Designing a nanobody against a DUF4258 domain protein

This site on a DUF4258 domain-containing protein from Alcaligenaceae posed a mixed chemical problem. Its strands presented aromatic and aliphatic side chains among polar and charged groups, so a nanobody had to cover greasy surface while compensating any polar atoms it took out of water. All structures and outcomes described here were computed, and none came from a binding measurement.

Target sequence: MSDATMLRIIRQLAQDSCNVFVTSHAKKRMKQRRITLMQVLSCLRRGAIAERAHQDINGDWKCTMLYRWAGDEVSVAAALHRDNDGEWIAVVTVF

Starting nanobody: QGQLVESGGGLVQPGGSLRLSCADAGDGFINARVAWYRQAPGKERELVARINDFGSAKYADFVKGRFTISRDNAKSTLYLQMNSLKPEDTAMYYCARLVYSGSFRYYWGQGTRVTVSA

Predicted starting complex, target first:
Amino acid sequence: MSDATMLRIIRQLAQDSCNVFVTSHAKKRMKQRRITLMQVLSCLRRGAIAERAHQDINGDWKCTMLYRWAGDEVSVAAALHRDNDGEWIAVVTVF
Amino acid sequence: QGQLVESGGGLVQPGGSLRLSCADAGDGFINARVAWYRQAPGKERELVARINDFGSAKYADFVKGRFTISRDNAKSTLYLQMNSLKPEDTAMYYCARLVYSGSFRYYWGQGTRVTVSA
Repeated sequence: MSDATMLRIIRQLAQDSCNVFVTSHAKKRMKQRRITLMQVLSCLRRGAIAERAHQDINGDWKCTMLYRWAGDEVSVAAALHRDNDGEWIAVVTVF
Repeated sequence: QGQLVESGGGLVQPGGSLRLSCADAGDGFINARVAWYRQAPGKERELVARINDFGSAKYADFVKGRFTISRDNAKSTLYLQMNSLKPEDTAMYYCARLVYSGSFRYYWGQGTRVTVSA
């Protein structure tokens, strides 16, 4: 999957927050860095790929997204899951 | 990994209601996407409804408006309120938990049977 294709999929999925879930690790990181859920969703919706899309050993597609707004910068490591009932995004970590 | 245990299934007439429960004995419930699936005899398992870790829900087209998914994080319990039941809703209903820890992993309950017959 190309970076352009993955970006399009992530942006499309993130328009509906039901397609996103945040891992326990990412929640801990959000508290540590004072990053809000809205900043994470904005990164998925309007950010750019900062680290190339790649497929891990389990077949899951991953990338890192970056979003800068009003002097703030948020990076989101995301993983995509696709099965017969749809696609969704795990927020793996933030920084 | 904790066990998911479904309950609340049974025999009901068309138009009736049931409330399914899924108890999760593990500690991971609050940080997981949880869902109800169903499988009728001779058919593939299909998503009924899902709810993410921060409360956003989505429903399959066939159940929209009749079923309501909810979660109680304090009790680590997932619910499915089923109203206006139809014979087509007859199936084994499964609770599922999706987690990500290096990879995506599903955990499944044993199921509870729902039978809707005249």

Each mutant was made from, and compared with, the working design, meaning the best one up to that point. Target residues are labelled as such, and all others belong to the nanobody.

1. N52→S shortened a CDR2 asparagine that hydrogen-bonded to the backbone of target S17 and V20. The calculation strongly disfavored it, and the starting design was retained. No reliable binding geometry emerged. Serine probably lacked the reach and the paired donor and acceptor that let an amide bridge separate backbone groups.

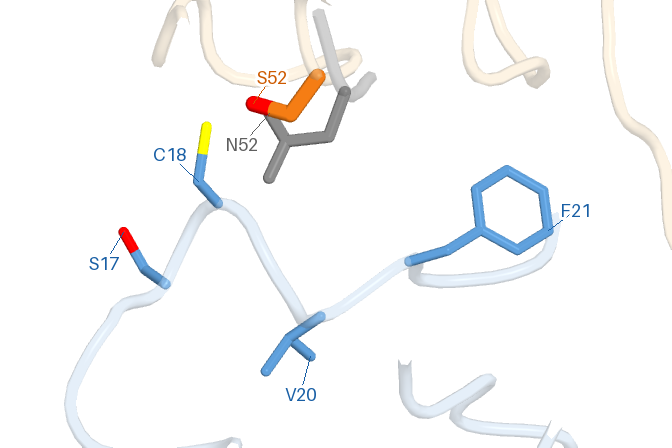
N52→S near target S17, V20 and F21, with the old side chain gray, the new one orange and target residues blue. Dashes in these pictures mark polar contacts in a single prediction; a bond that most other predictions lack is treated as absent in the text.

2. F54→Y added a hydroxyl to a CDR2 ring that rested against target S17, V20 and L37. Predicted binding was reduced, so phenylalanine stayed. Tyrosine still touched target L37 but otherwise shifted to target V22 and K27, while neighboring D53 lost its contact with target F21 and its hydrogen bond to the target V22 backbone. Accommodating the hydroxyl seems to have displaced the ring and disturbed the loop.

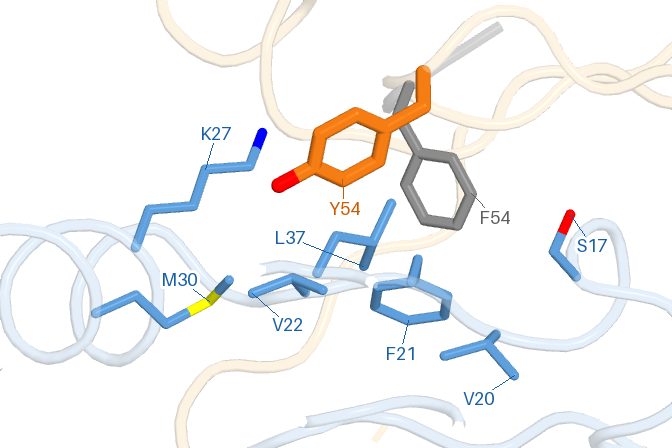
F54→Y with target S17, V20, V22, K27 and L37.

3. I30→D/D53→W/F54→D spanned CDR1 and CDR2. I30 had only grazed target K27, and F54 had lain against target S17, V20 and L37. D53 had touched target F21, hydrogen-bonded to the target V22 backbone and formed a salt bridge with target K27. The mutant was expected to be a weaker binder and was dropped. Its placement was uncertain. Losing the salt bridge and putting a charge beside hydrophobic residues were both plausible costs, but they could not be separated.

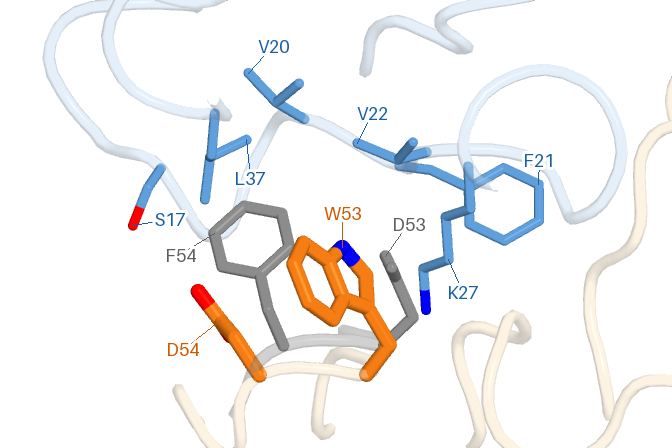
D53→W/F54→D with target V20, F21, V22, K27 and L37.

4. N52→R put a long, cationic side chain in place of the amide bonded to the backbone of target S17 and V20. The result was a large predicted loss, and asparagine was kept. The complex could not be modelled with confidence. Since both serine and arginine can form hydrogen bonds, this position probably depended on the length and geometry of asparagine as well as its polarity.

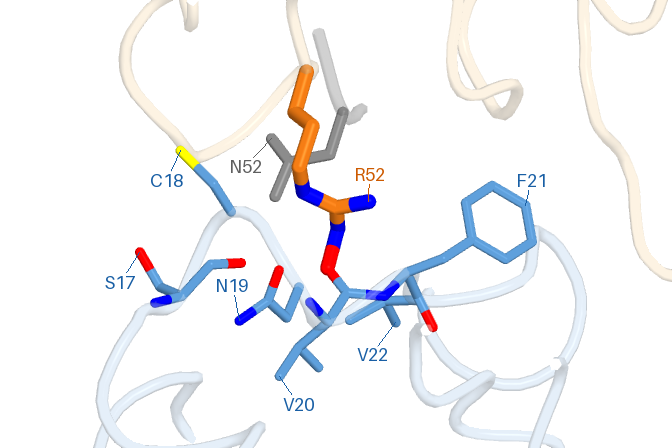
N52→R beside the target segment from S17 to V22.

5. S56→I replaced a CDR2 serine that hydrogen-bonded to target S17 and touched target C18. Predicted binding was essentially unchanged, and serine stayed. Isoleucine kept the contact with target C18 but gave up the hydrogen bond, and L98 lost touch with target F21. That bond apparently added little, or the larger nonpolar group made up for it.

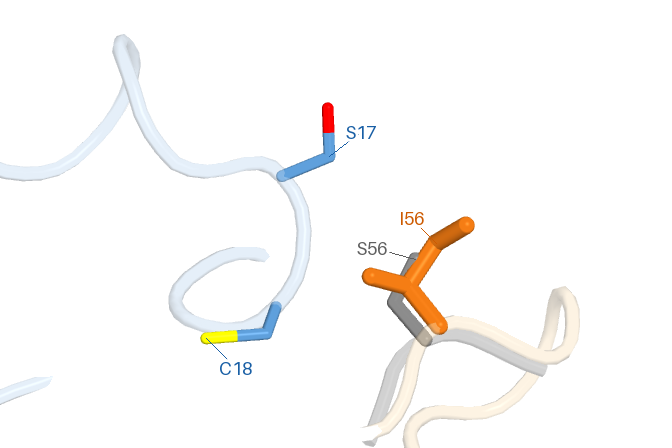
S56→I with target S17 and C18.

6. S56→A removed the hydroxyl from the same serine, beside target S17 and C18. The calculation was about neutral, so the working design stood. Alanine still touched target C18, and L98 again lost its contact with target F21. With no added bulk to compensate, this suggested that the hydrogen bond was dispensable, perhaps because water could replace it.

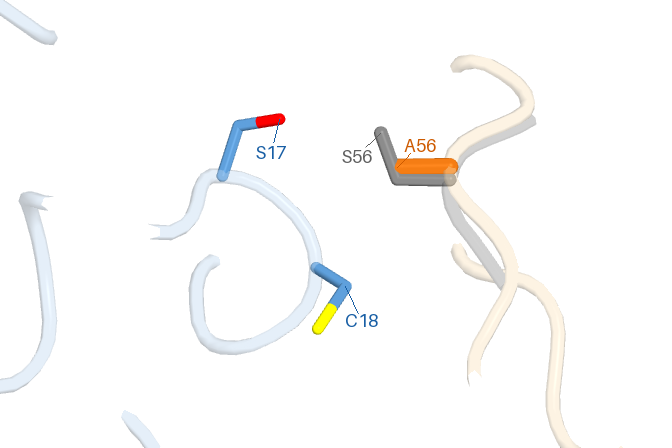
S56→A with target S17 and C18.

7. N31→G removed a CDR1 side chain that leaned on target S24 and hydrogen-bonded to target K27. It was favored by the calculation and became the working design. The glycine backbone now hydrogen-bonded to target S24, and I30 settled against target K27. Glycine's small size and conformational freedom probably let the loop fit more closely, which outweighed the lost side-chain bond.

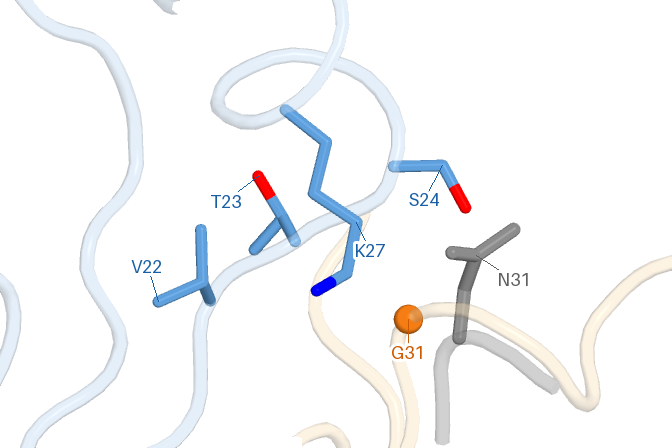
N31→G with target T23, S24 and K27.

8. G31→T/V99→W/S103→H enlarged residues in CDR1 and CDR3. G31 had bonded through its backbone to target S24, while V99 had only brushed target F21, and S103 target N58 and D60. Predicted binding was sharply reduced, and the mutant was set aside. T31 touched target T23, S24 and K27 without the backbone bond, W99 skimmed target S24, and H103 met target N58. Contacts of I30, L47 and Y100 with target K27, D85 and K62, respectively, disappeared. Undoing the close CDR1 fit may have contributed, though no change was isolated.

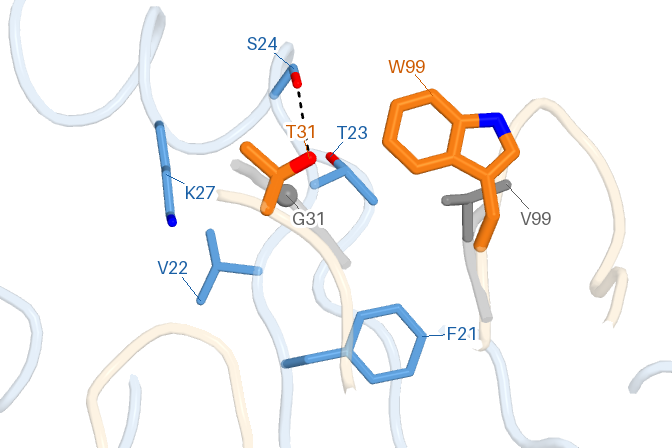
G31→T/V99→W with target F21, T23, S24 and K27.

9. D53→P/V99→Y/Y106→F altered CDR2 and CDR3. D53 had engaged target F21, V22 and K27, V99 had made glancing contact with target F21, and Y106 had hydrogen-bonded to target H81 and D83. The combination was predicted to weaken binding greatly and was not kept. It gave no dependable model of the complex. Removing the aspartate's charge and the tyrosine's hydroxyl likely cost polar interactions, and proline may also have distorted CDR2.

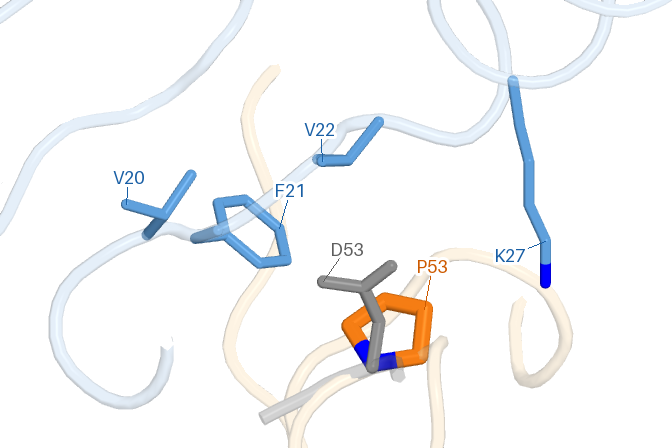
D53→P with target F21, V22 and K27.

10. F104→L exchanged a CDR3 ring nestled among target F21, D60, A79, L80, H81 and A90 for a smaller, branched side chain. This mutant was expected to be a much weaker binder, so F104 remained. Its position on the target was unresolved. Hydrophobicity alone appeared insufficient, probably because leucine could not fill the space as a flat phenyl ring did.

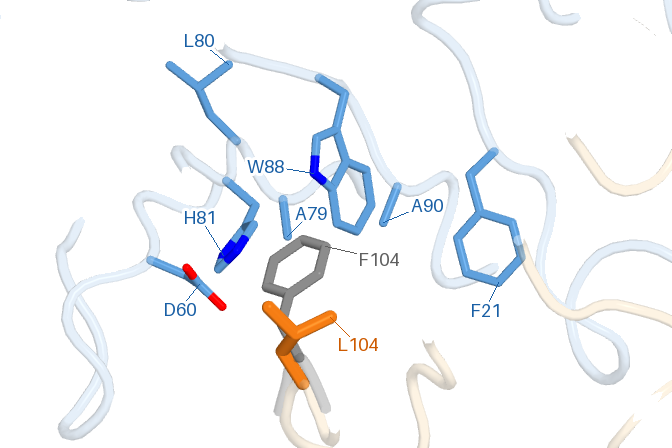
F104→L among target F21, D60, A79, L80, H81 and A90.

11. F54→W/K58→H/F104→N changed both CDR2 and CDR3. F54 had contacted target S17, V20, V22 and L37, and K58 had touched target C18 and formed a salt bridge with target D16. F104 had occupied the hollow around target F21, H81 and A90. A large predicted loss ruled the mutant out, and no trustworthy geometry was obtained. Given the leucine result, losing F104 was a likely cause, although the other changes could also have hurt.

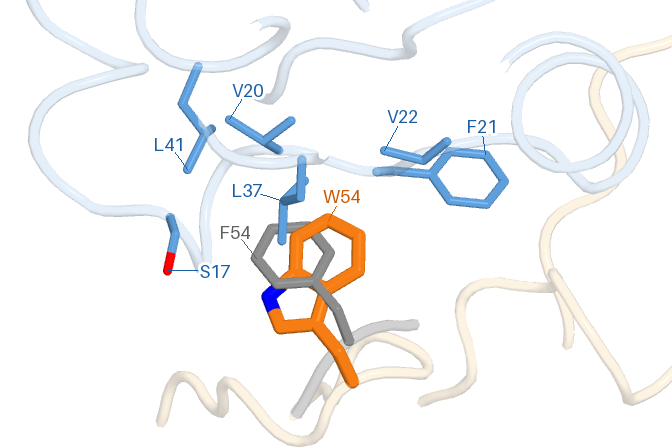
F54→W with target S17, V20, V22, L37 and L41.

12. R33→V replaced a CDR1 arginine lying against target F21 and W88. Predicted binding improved, and the change joined G31 in the working design. Valine touched the same aromatic residues, so the contacts alone did not explain the gain. Arginine had formed no salt bridge there, and a nonpolar side chain may have covered the rings without the cost of partly burying a charge.

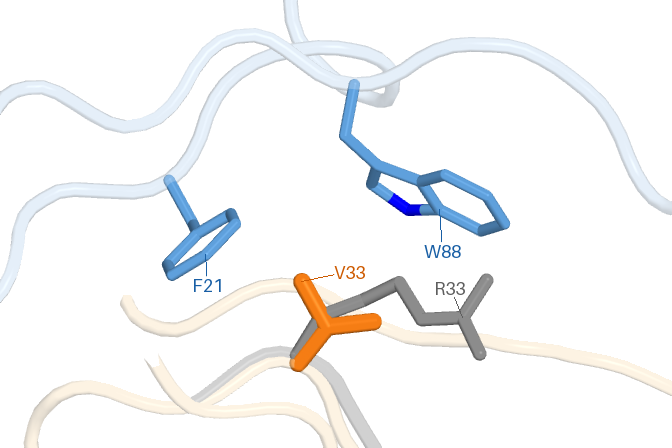
R33→V with target F21 and W88.

13. S56→A was tried again, now alongside G31 and V33, where serine still hydrogen-bonded to target S17 and touched target C18. Predicted binding stayed about level, and the change was not adopted. Alanine retained only the contact with target C18, again suggesting that the hydroxyl mattered little.

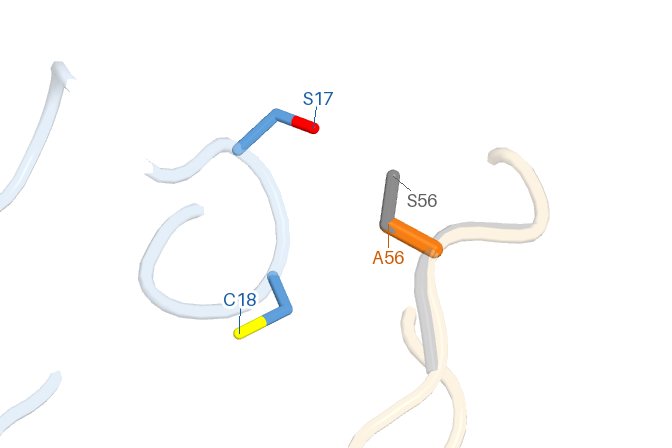
S56→A beside target S17 and C18.

14. G28→D/V33→L/L98→I changed a CDR1 glycine with no persistent target contact, together with the CDR1 and CDR3 residues that both touched target F21 and W88. This brought a predicted gain, and all three changes were carried forward. D28 hydrogen-bonded to target S24, L33 covered both rings, and I98 touched only target W88. R50 gained hydrogen bonds to the backbone of target C18 and E87, and N52 met target F21. In exchange, Y37 lost its hydrogen bond to target D85, F54 its contact with target V20, and Y100 its contact with target F21. Either the new polar bonds or the repacking could have been responsible.

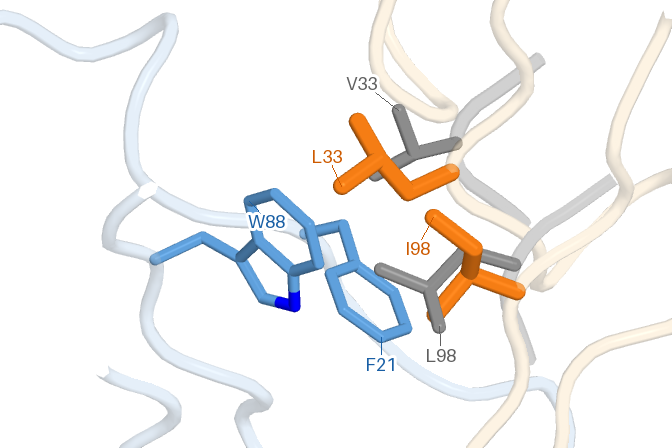
V33→L/L98→I with target F21 and W88.

15. R50→Y/N52→V/F104→W involved CDR2 and CDR3. R50 had hydrogen-bonded to target C18, N19 and E87 and rested on target W88. N52 had bridged the backbone of target S17 and V20, and F104 had filled its hollow beside target F21 and H81. The mutant was heavily disfavored by the calculation and was discarded. Y50 hydrogen-bonded to target C18, N19 and W88, but V52 made only faint contact. W104 bonded to the target L80 backbone while losing target D60, A79 and W88, and G31 lost its bond to target S24. Valine's lack of a polar side chain fit the earlier losses at position 52, though the blame could have been shared.

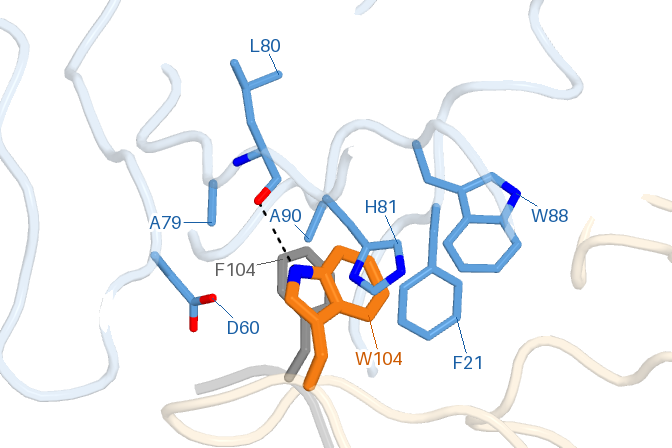
F104→W among target F21, L80, H81, W88 and A90.

16. D28→N/G31→R/R50→Y replaced the CDR1 residues bonded to target S24 and the arginine linking target C18, N19, E87 and W88. Predicted binding fell steeply, leaving the working design in place. N28 had no lasting contact, R31 touched target S24 without the backbone bond, and I30 left target K27. Y50 still touched target C18 and W88 and bonded to target N19, but lacked arginine's backbone bonds. New interactions elsewhere, including a salt bridge from K58 to target D16, did not compensate. A looser CDR1 and the loss of R50 were both plausible causes.

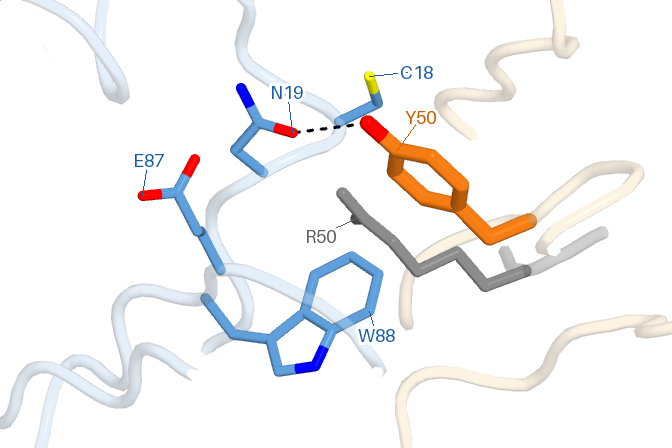
R50→Y with target C18, N19, E87 and W88.

The best design overall was mutant 14, which carried G28→D/N31→G/R33→L/L98→I relative to the start. It was expected to be a much stronger binder than the starting nanobody, and its interface was modelled with confidence.

Final sequence: QGQLVESGGGLVQPGGSLRLSCADAGDDFIGALVAWYRQAPGKERELVARINDFGSAKYADFVKGRFTISRDNAKSTLYLQMNSLKPEDTAMYYCARIVYSGSFRYYWGQGTRVTVSA

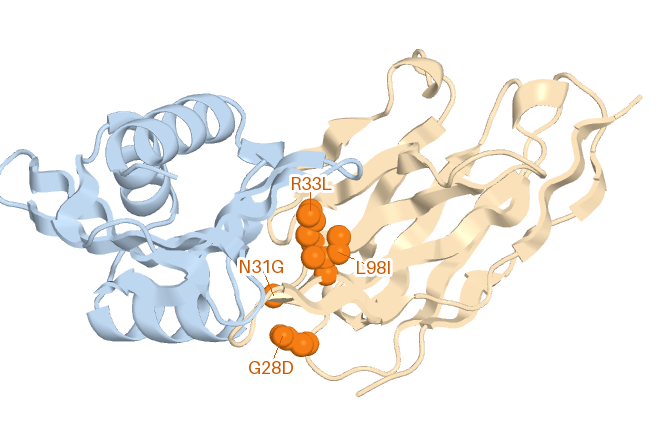
The final complex, with the target pale blue, the nanobody pale orange and the side chains that differ from the start as orange spheres.

The predictions favored a binder that combined closely fitted nonpolar side chains with hydrogen bonds to the target's backbone. Single changes gave the clearest support to N52, an amide bridging target S17 and V20, and to F104, a phenyl ring beside target F21, H81 and A90. They also favored phenylalanine over tyrosine at 54 near target L37, glycine at 31 against target S24, and an aliphatic residue at 33 over target F21 and W88. Support for D53 opposite target K27, and for D28, R50, I98 and Y106, was less direct, coming from modelled contacts and combined changes. Position 56 accepted serine, alanine or isoleucine about equally. On these predictions, the things to avoid were replacing N52, resizing or adding polarity to F54 and F104, restoring bulk at 31, and placing arginine at 33 against the target's aromatic patch.